User: The target is the tRNA-binding domain of methionine--tRNA ligase from Methanosarcina acetivorans.

Target sequence: DFAKLDIRVGKVLFVEPVKKSRKLLRVEVDIGEEKPRQLVAGMASYYTSEELVGKYVVVLANLKPAKLCGVESNGMMLAADDGGAIVAALMPDKEIKPGSRIR

Starting antibody Fv, numbered sequentially along each chain: VH: QVQLVQSGAEVKKPGSSVKVSCKASGGIFNRDIMSWVRQAPGQGLEYLGEVRLIWDVINYNKKFKGRVTITADKSTSTAYMELSSLRSEDTAVYYCARDELVIPAGEEPGYYWGQGTMVTVSS VL: DVVMTQSPLSLPVTLGQPASISCRSSQSLLDIYGDNDLNWFQQRPGQSPRRLIYKASTRASGVPDRFSGSGSGTDFTLKISRVEAEDVGVYYCMQTLLTPGTFGQGTKLEIK

Backbone model:
Amino acid sequence: DFAKLDIRVGKVLFVEPVKKSRKLLRVEVDIGEEKPRQLVAGMASYYTSEELVGKYVVVLANLKPAKLCGVESNGMMLAADDGGAIVAALMPDKEIKPGSRIR
Amino acid sequence: QVQLVQSGAEVKKPGSSVKVSCKASGGIFNRDIMSWVRQAPGQGLEYLGEVRLIWDVINYNKKFKGRVTITADKSTSTAYMELSSLRSEDTAVYYCARDELVIPAGEEPGYYWGQGTMVTVSS
Amino acid sequence: DVVMTQSPLSLPVTLGQPASISCRSSQSLLDIYGDNDLNWFQQRPGQSPRRLIYKASTRASGVPDRFSGSGSGTDFTLKISRVEAEDVGVYYCMQTLLTPGTFGQGTKLEIK
């Protein structure tokens, strides 16, 4: 069942907060597609633009599109959560090409 | 410990403006949300707006669109709220509040209130 | 804007008896982590509010355990198991999921 998930490395290109939400960021990521992919991530309290832009993150790419606070999300940025105090985005420990599959 | 200290009481004439300050101490000011809430005599709490300091994003209650301006100075850890075109019904106690979002692991997130600033609008 | 509706608005209670306050939101307050972004505040006469409950059911430090919160989604309840004289004041629910934050109308608790 893991093989059904399309999980890829993405390079973060742009980050801004979602205006209507205290928790959501709009994120543009390069996952090896012709155009950057837009995601919505619940990390507004944990990351600034400087902490994310240029970073390599893990993206679940085959989710049904969703609209969150008026912003379309075409996937999910994966993160670890310690139960409240820290949310940490998953990142490869070495640089790797955007679009690389997680298996 | 987090503290919020507001500027003193003001008496204003209709049509003028008032600017209330709220100086924060303690905690990590730059990652919190600073909010403004008012309470007319004998009435409930009414949210005016907020600034999310990590992103410098300001959101207003649209009831006050065009009359409320919220700003912050990170170098002095001070938030400001300015209300223009004052009317008698703007007479209220104005509170700042601080919603603590980034906290050390195992600690509880705080929500803190200033002491309130009475603004009286009268001719 | 999210509309928060409290009931009752006036709550006379005999000392030592339980009290219950309802808060209903016009839309779900569940965030993407499964937490309800619903707060309860107490405002004693002449004082600034203080937070009693956050995330719908978590008691803030220094709040007596006779206070409890429950509920999820759109329906929330604050309970006081045994009312004491110091509990007199106005109680507000507030959602903090969406901006602007919004308050219920307040419930005035009095000793009869």

Model: All the structures and outcomes here are computed predictions, with no experimental testing behind them.

User: The first mutant is VL T99V. VL Thr99 rests against target Lys20, and their backbones share a hydrogen bond. Real talk, is this swap bad news for binding?

Model: No, the prediction is neutral news, and the starting design remains the baseline. Valine keeps both the packing and the hydrogen bond, probably because it is similar in shape and a bond between backbones needs no threonine hydroxyl.

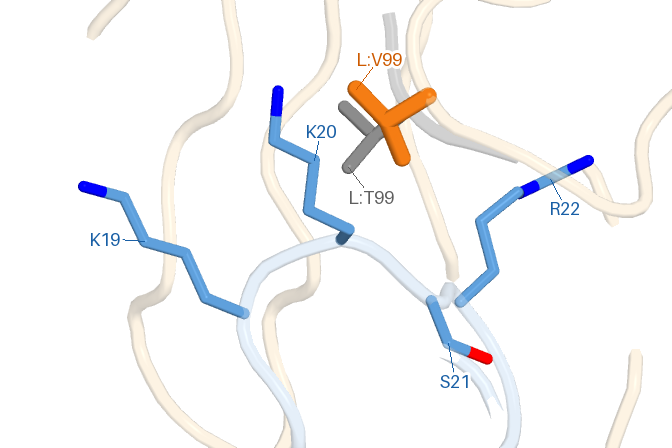
VL T99V beside target Lys19 through Arg22, with the old side chain in gray, the new one in orange and target residues in blue. Each close-up shows one of several predicted models, with close polar atoms joined by dashes; the text goes by what most predictions agree on, which may be fewer bonds.

User: Next, VH I33L comes with VL D31S. VH Ile33 packs against target Arg22, while VL Asp31 lies against target Lys23 and forms a salt bridge with it. Is the pair deleterious to binding?

Model: Yes, it is predicted to be severely deleterious, so neither swap is kept. No reliable bound arrangement emerges. Losing the charge pairing or changing the branching beside target Arg22 could be responsible, but this mutant cannot separate the two.

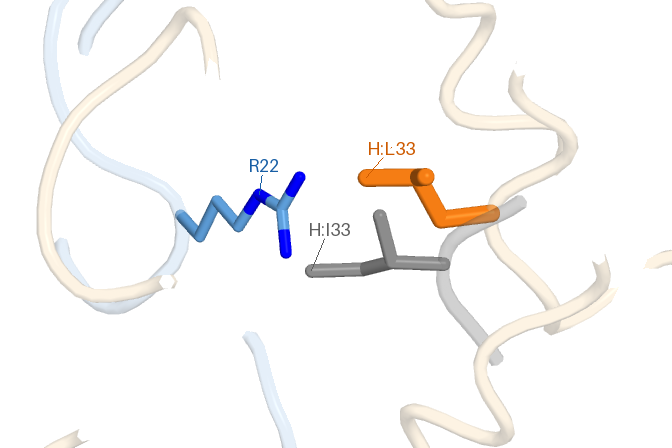
VH I33L next to target Arg22.

User: VH Ile54 touches target Thr48, and VL Ile32 touches target Leu24. I'm worried that VH I54L with VL I32K might wreck binding. Should I be?

Model: Yes, binding is predicted to worsen, and the baseline stands. The complex is too uncertain to show new contacts. A charged lysine may be a poor neighbor for the target's hydrophobic Leu24, though the VH swap could also contribute.

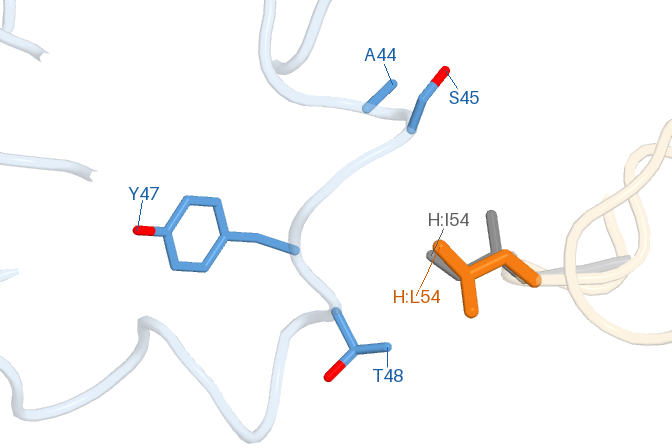
VH I54L with target Ala44, Ser45, Tyr47 and Thr48.

User: VH Trp55 lies against target Val15, Pro17, Leu25, Thr48 and Ser49, and hydrogen-bonds to the backbone of target Ala44. Could VH W55M boost binding?

Model: No, predicted binding stays level, so the baseline keeps tryptophan. Methionine retains only the packing against target Pro17 and Thr48, while VH Ile54 picks up target Tyr47. The flexible chain may cover enough of this partly hydrophobic patch to manage without the ring or its hydrogen bond.

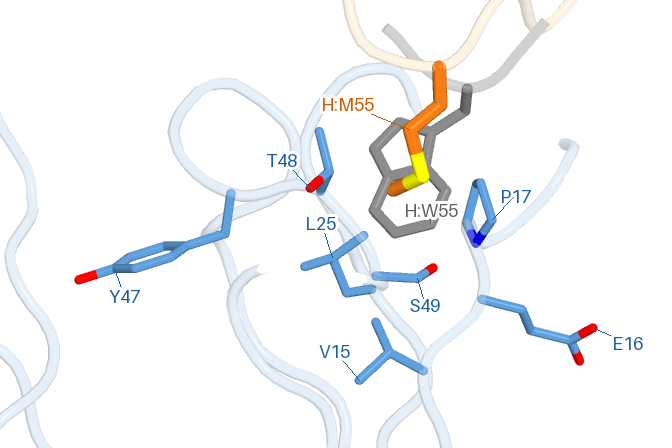
VH W55M among target Val15, Pro17, Leu25, Tyr47, Thr48 and Ser49.

User: VH Glu50 forms a salt bridge with target Arg22. With VH E50W, is binding tightened or loosened?

Model: Greatly loosened, by the look of the prediction, and the swap is dropped. The antibody can no longer be placed on the target with confidence. Tryptophan removes a negative charge that complements the arginine, and its bulk probably crowds the site too.

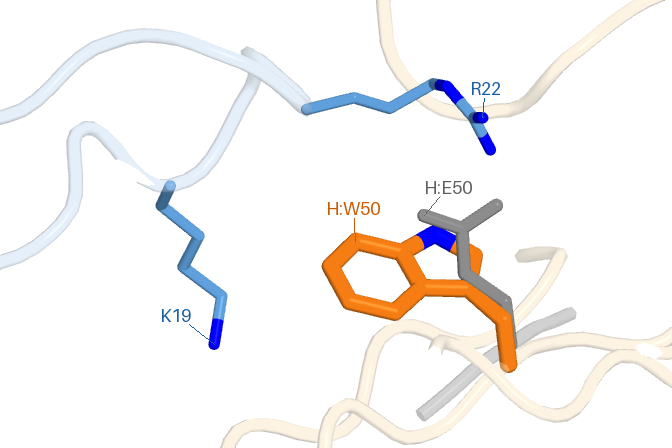
VH E50W near target Lys19 and Arg22.

User: VL I32V shortens the isoleucine that touches target Leu24. How would you describe its impact on binding?

Model: Negligible, according to the prediction, so the baseline is unchanged. Valine still reaches target Leu24, which suggests that a smaller hydrophobic side chain is enough here. Elsewhere, VL Lys55 gains a hydrogen bond to the backbone of target Gly84.

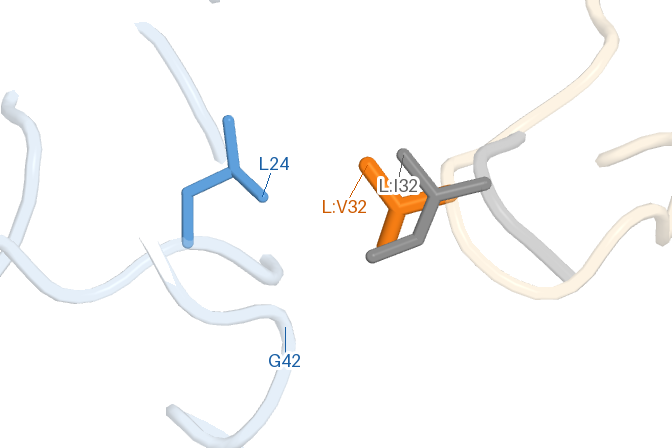
VL I32V alongside target Leu24 and Gly42.

User: Now take VH I54F with VL D31I, replacing the isoleucine against target Thr48 and the aspartate paired with target Lys23. Real talk, is that bad news for binding?

Model: Yes, predicted binding suffers badly, and both swaps are left behind. There is no trustworthy complex to inspect. The phenylalanine ring may fit poorly, or isoleucine may be an unsuitable partner for the lysine, but neither can be blamed alone.

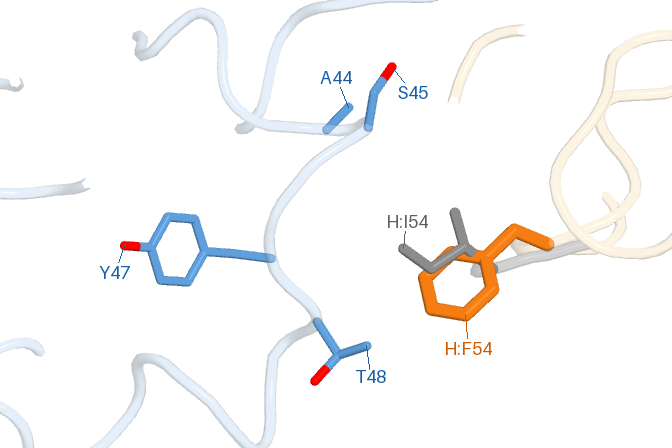
VH I54F beside target Ala44, Ser45, Tyr47 and Thr48.

User: VH W55L returns to the tryptophan covering the target patch around Pro17, Leu25 and Thr48. Is it deleterious to binding?

Model: Yes, it is computed to be deleterious, so tryptophan stays. The binding geometry is uncertain. Since methionine is tolerated, losing the ring is unlikely to be the whole explanation. Branched leucine may be less able to reach and adapt to this surface.

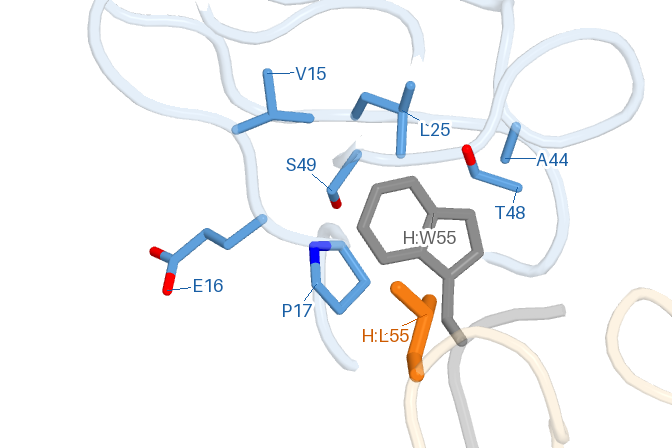
VH W55L with target Val15, Pro17, Leu25, Ala44, Thr48 and Ser49.

User: VH Leu101, in CDR-H3, sits against target Ser45. I'm worried VH L101M might wreck binding. Should I be?

Model: No, it is expected to enhance binding, and this mutant becomes the baseline. Methionine still touches target Ser45, which VH Ile54 now contacts too. VH Arg31 and VH Trp55 gain hydrogen bonds to the target backbone at Tyr46 and Tyr47, respectively. An unbranched side chain may let this target loop settle more closely against VH.

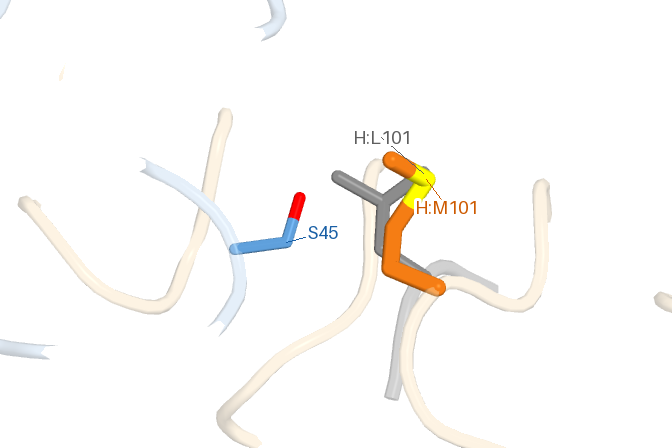
VH L101M next to target Ser45.

User: In this baseline, VL Asp31 has its salt bridge to target Lys23. Could VL D31Y boost binding?

Model: No, modelled binding stays level, and the swap is not carried forward. Tyrosine lies against target Lys23 and Leu24, and VL Leu97 gains a backbone hydrogen bond with target Arg22. However, VL Ile32 loses target Leu24, and VL Tyr33 loses its hydrogen bond to target Gly42. The gains may offset the losses, so this salt bridge appears replaceable.

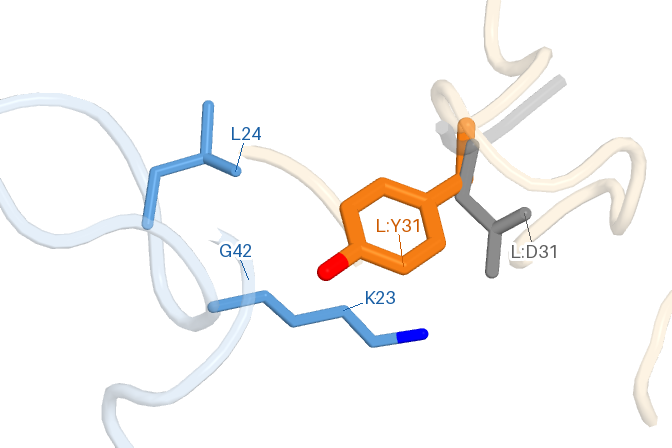
VL D31Y near target Lys23, Leu24 and Gly42.

User: VH I33V trims the residue against target Arg22, and VL T99S trims the one that touches target Lys20 and bonds to its backbone. With both, is binding tightened or loosened?

Model: Tightened, going by the prediction, so both join the baseline. The smaller residues keep those contacts. In CDR-H2, VH Arg52 adds a hydrogen bond to the backbone of target Val18, VH Val57 meets target Pro17, and the backbone of VH Ile58 bonds to target Lys19. Less bulk may allow a closer approach to this stretch, though the credit cannot be assigned to either swap.

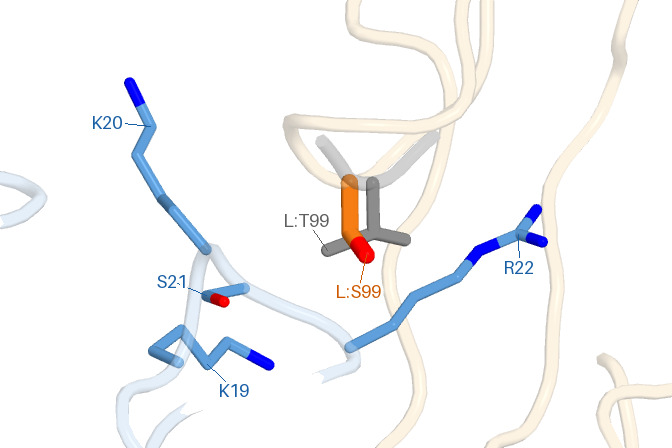
VL T99S alongside target Lys19, Lys20, Ser21 and Arg22.

User: VH Arg52 now hydrogen-bonds to the target backbone at Val18, Lys19 and Ser21, and leans on target Arg22. How would you describe the impact of VH R52Q on binding?

Model: Positive in the prediction, making this the new baseline. Glutamine stays against target Arg22 but gives up those hydrogen bonds. Packing is also lost between VH Val102 and target Tyr46, and between VL Ile32 and target Gly42, so the contacts do not explain the gain. One possibility is that removing a positive charge eases repulsion from this lysine- and arginine-rich target loop.

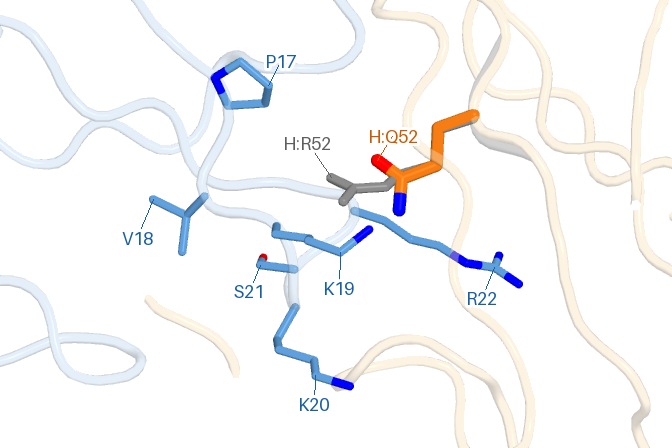
VH R52Q beside the target stretch from Pro17 to Arg22.

User: VL Leu98 only grazes target Lys20 and Cys69. Real talk, is VL L98F bad news for binding?

Model: No, the computed effect is neutral, and the baseline keeps leucine. Phenylalanine makes fuller contact with target Cys69. Target Arg22 gains a backbone hydrogen bond with VL Leu97 but loses its packing against VH Gln52. Extra bulk at this apparently peripheral position seems to redistribute contacts with little net benefit.

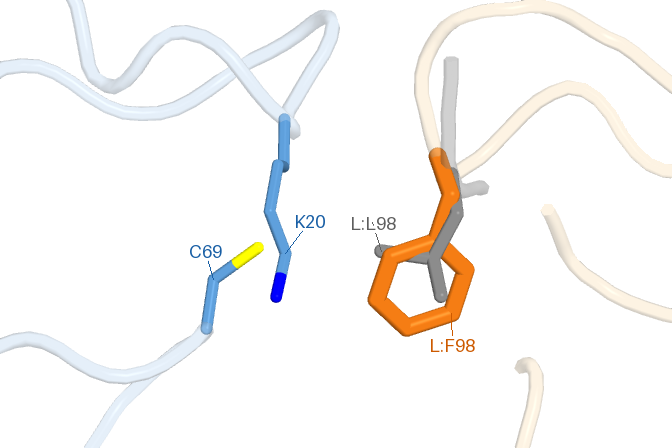
VL L98F with target Lys20 and Cys69.

User: VL Asp37 forms a salt bridge with target Lys23. Is VL D37T deleterious to binding?

Model: No, it is predicted to be neutral, and the baseline holds. Threonine hardly reaches the lysine, and some CDR-H3 contacts shift, with VH Met101 moving from target Ser45 to Arg22. VL Asp31 is still available to pair with target Lys23, which may cushion the loss.

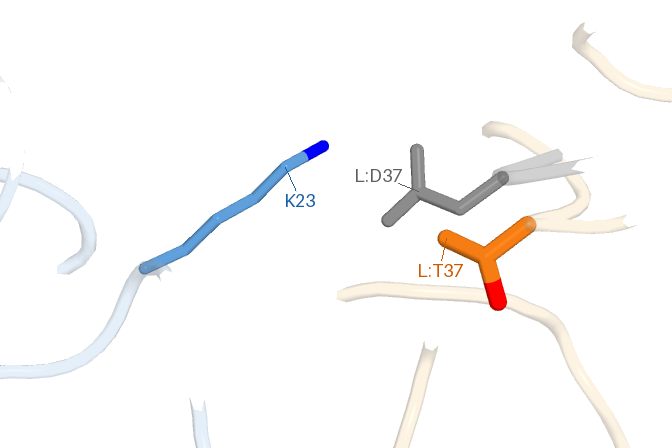
VL D37T next to target Lys23.

User: VH Met101 rests on target Ser45 in the baseline. I'm worried VH M101Y might wreck binding. Should I be?

Model: Yes, binding is predicted to worsen, so methionine stays. Tyrosine still contacts target Ser45, and VH Trp55 even adds packing against target Ala44, so the contacts offer no clear cause. With methionine ahead of both leucine and tyrosine, the position may favor a slender, flexible chain.

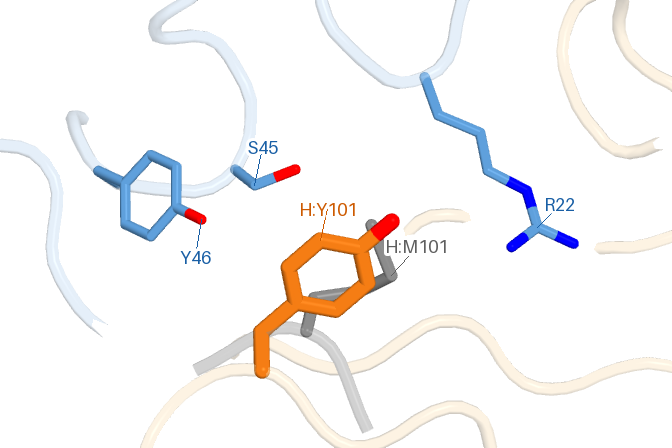
VH M101Y near target Arg22, Ser45 and Tyr46.

User: VH Ile103 packs against target Ala85. Could VH I103L boost binding?

Model: No, binding is expected to stay level, and the swap is not kept. Leucine only brushes target Ala85 and Ile86, while VH Val102 regains target Tyr46. These small changes in packing may cancel out.

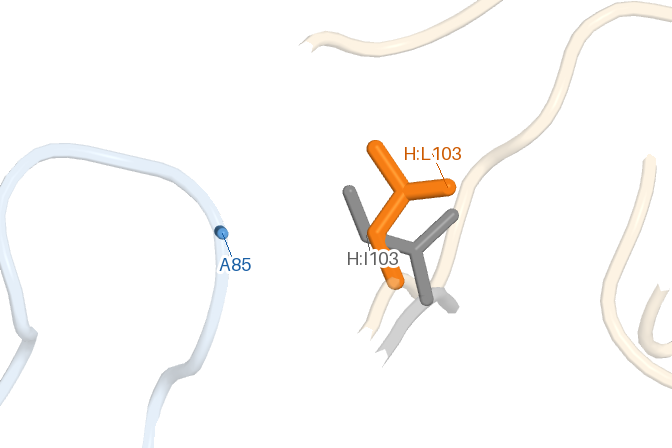
VH I103L beside target Ala85.

User: Which design ranks best overall?

Model: The one carrying VH I33V, VH R52Q, VH L101M and VL T99S. Its predicted binding is far better than that of the starting design, and its modelled interface is moderately confident.

Its sequences: VH: QVQLVQSGAEVKKPGSSVKVSCKASGGIFNRDVMSWVRQAPGQGLEYLGEVQLIWDVINYNKKFKGRVTITADKSTSTAYMELSSLRSEDTAVYYCARDEMVIPAGEEPGYYWGQGTMVTVSS VL: DVVMTQSPLSLPVTLGQPASISCRSSQSLLDIYGDNDLNWFQQRPGQSPRRLIYKASTRASGVPDRFSGSGSGTDFTLKISRVEAEDVGVYYCMQTLLSPGTFGQGTKLEIK

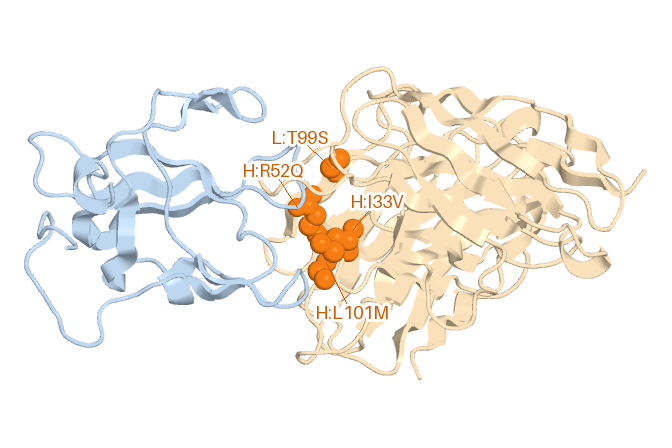
The whole final complex, with the target in pale blue, the binder in pale orange and side chains that differ from the start as orange spheres.

User: What does this target want from a binder?

Model: The predictions favor acidic partners for the target's basic loop from Lys19 to Lys23. VH Glu50 and VH Asp99 pair with target Arg22. VL Asp31 and VL Asp37 pair with target Lys23, although tyrosine at VL 31 or threonine at VL 37 is tolerated individually. Around that loop, the preference is for neutral glutamine over arginine at VH 52, and for the compact combination of VH Val33 and VL Ser99.

The neighboring surface appears to suit hydrophobic side chains. VH Ile54 and VH Trp55 cover the region around target Pro17 and Thr48, with methionine an acceptable substitute for the tryptophan. Flexible VH Met101 meets target Ser45, and isoleucine or valine at VL 32 meets target Leu24.

The predictions argue against tryptophan at VH 50, leucine at VH 55 and tyrosine at VH 101. They also disfavor VH I33L with VL D31S, VH I54L with VL I32K, and VH I54F with VL D31I, although those swaps are judged only as pairs.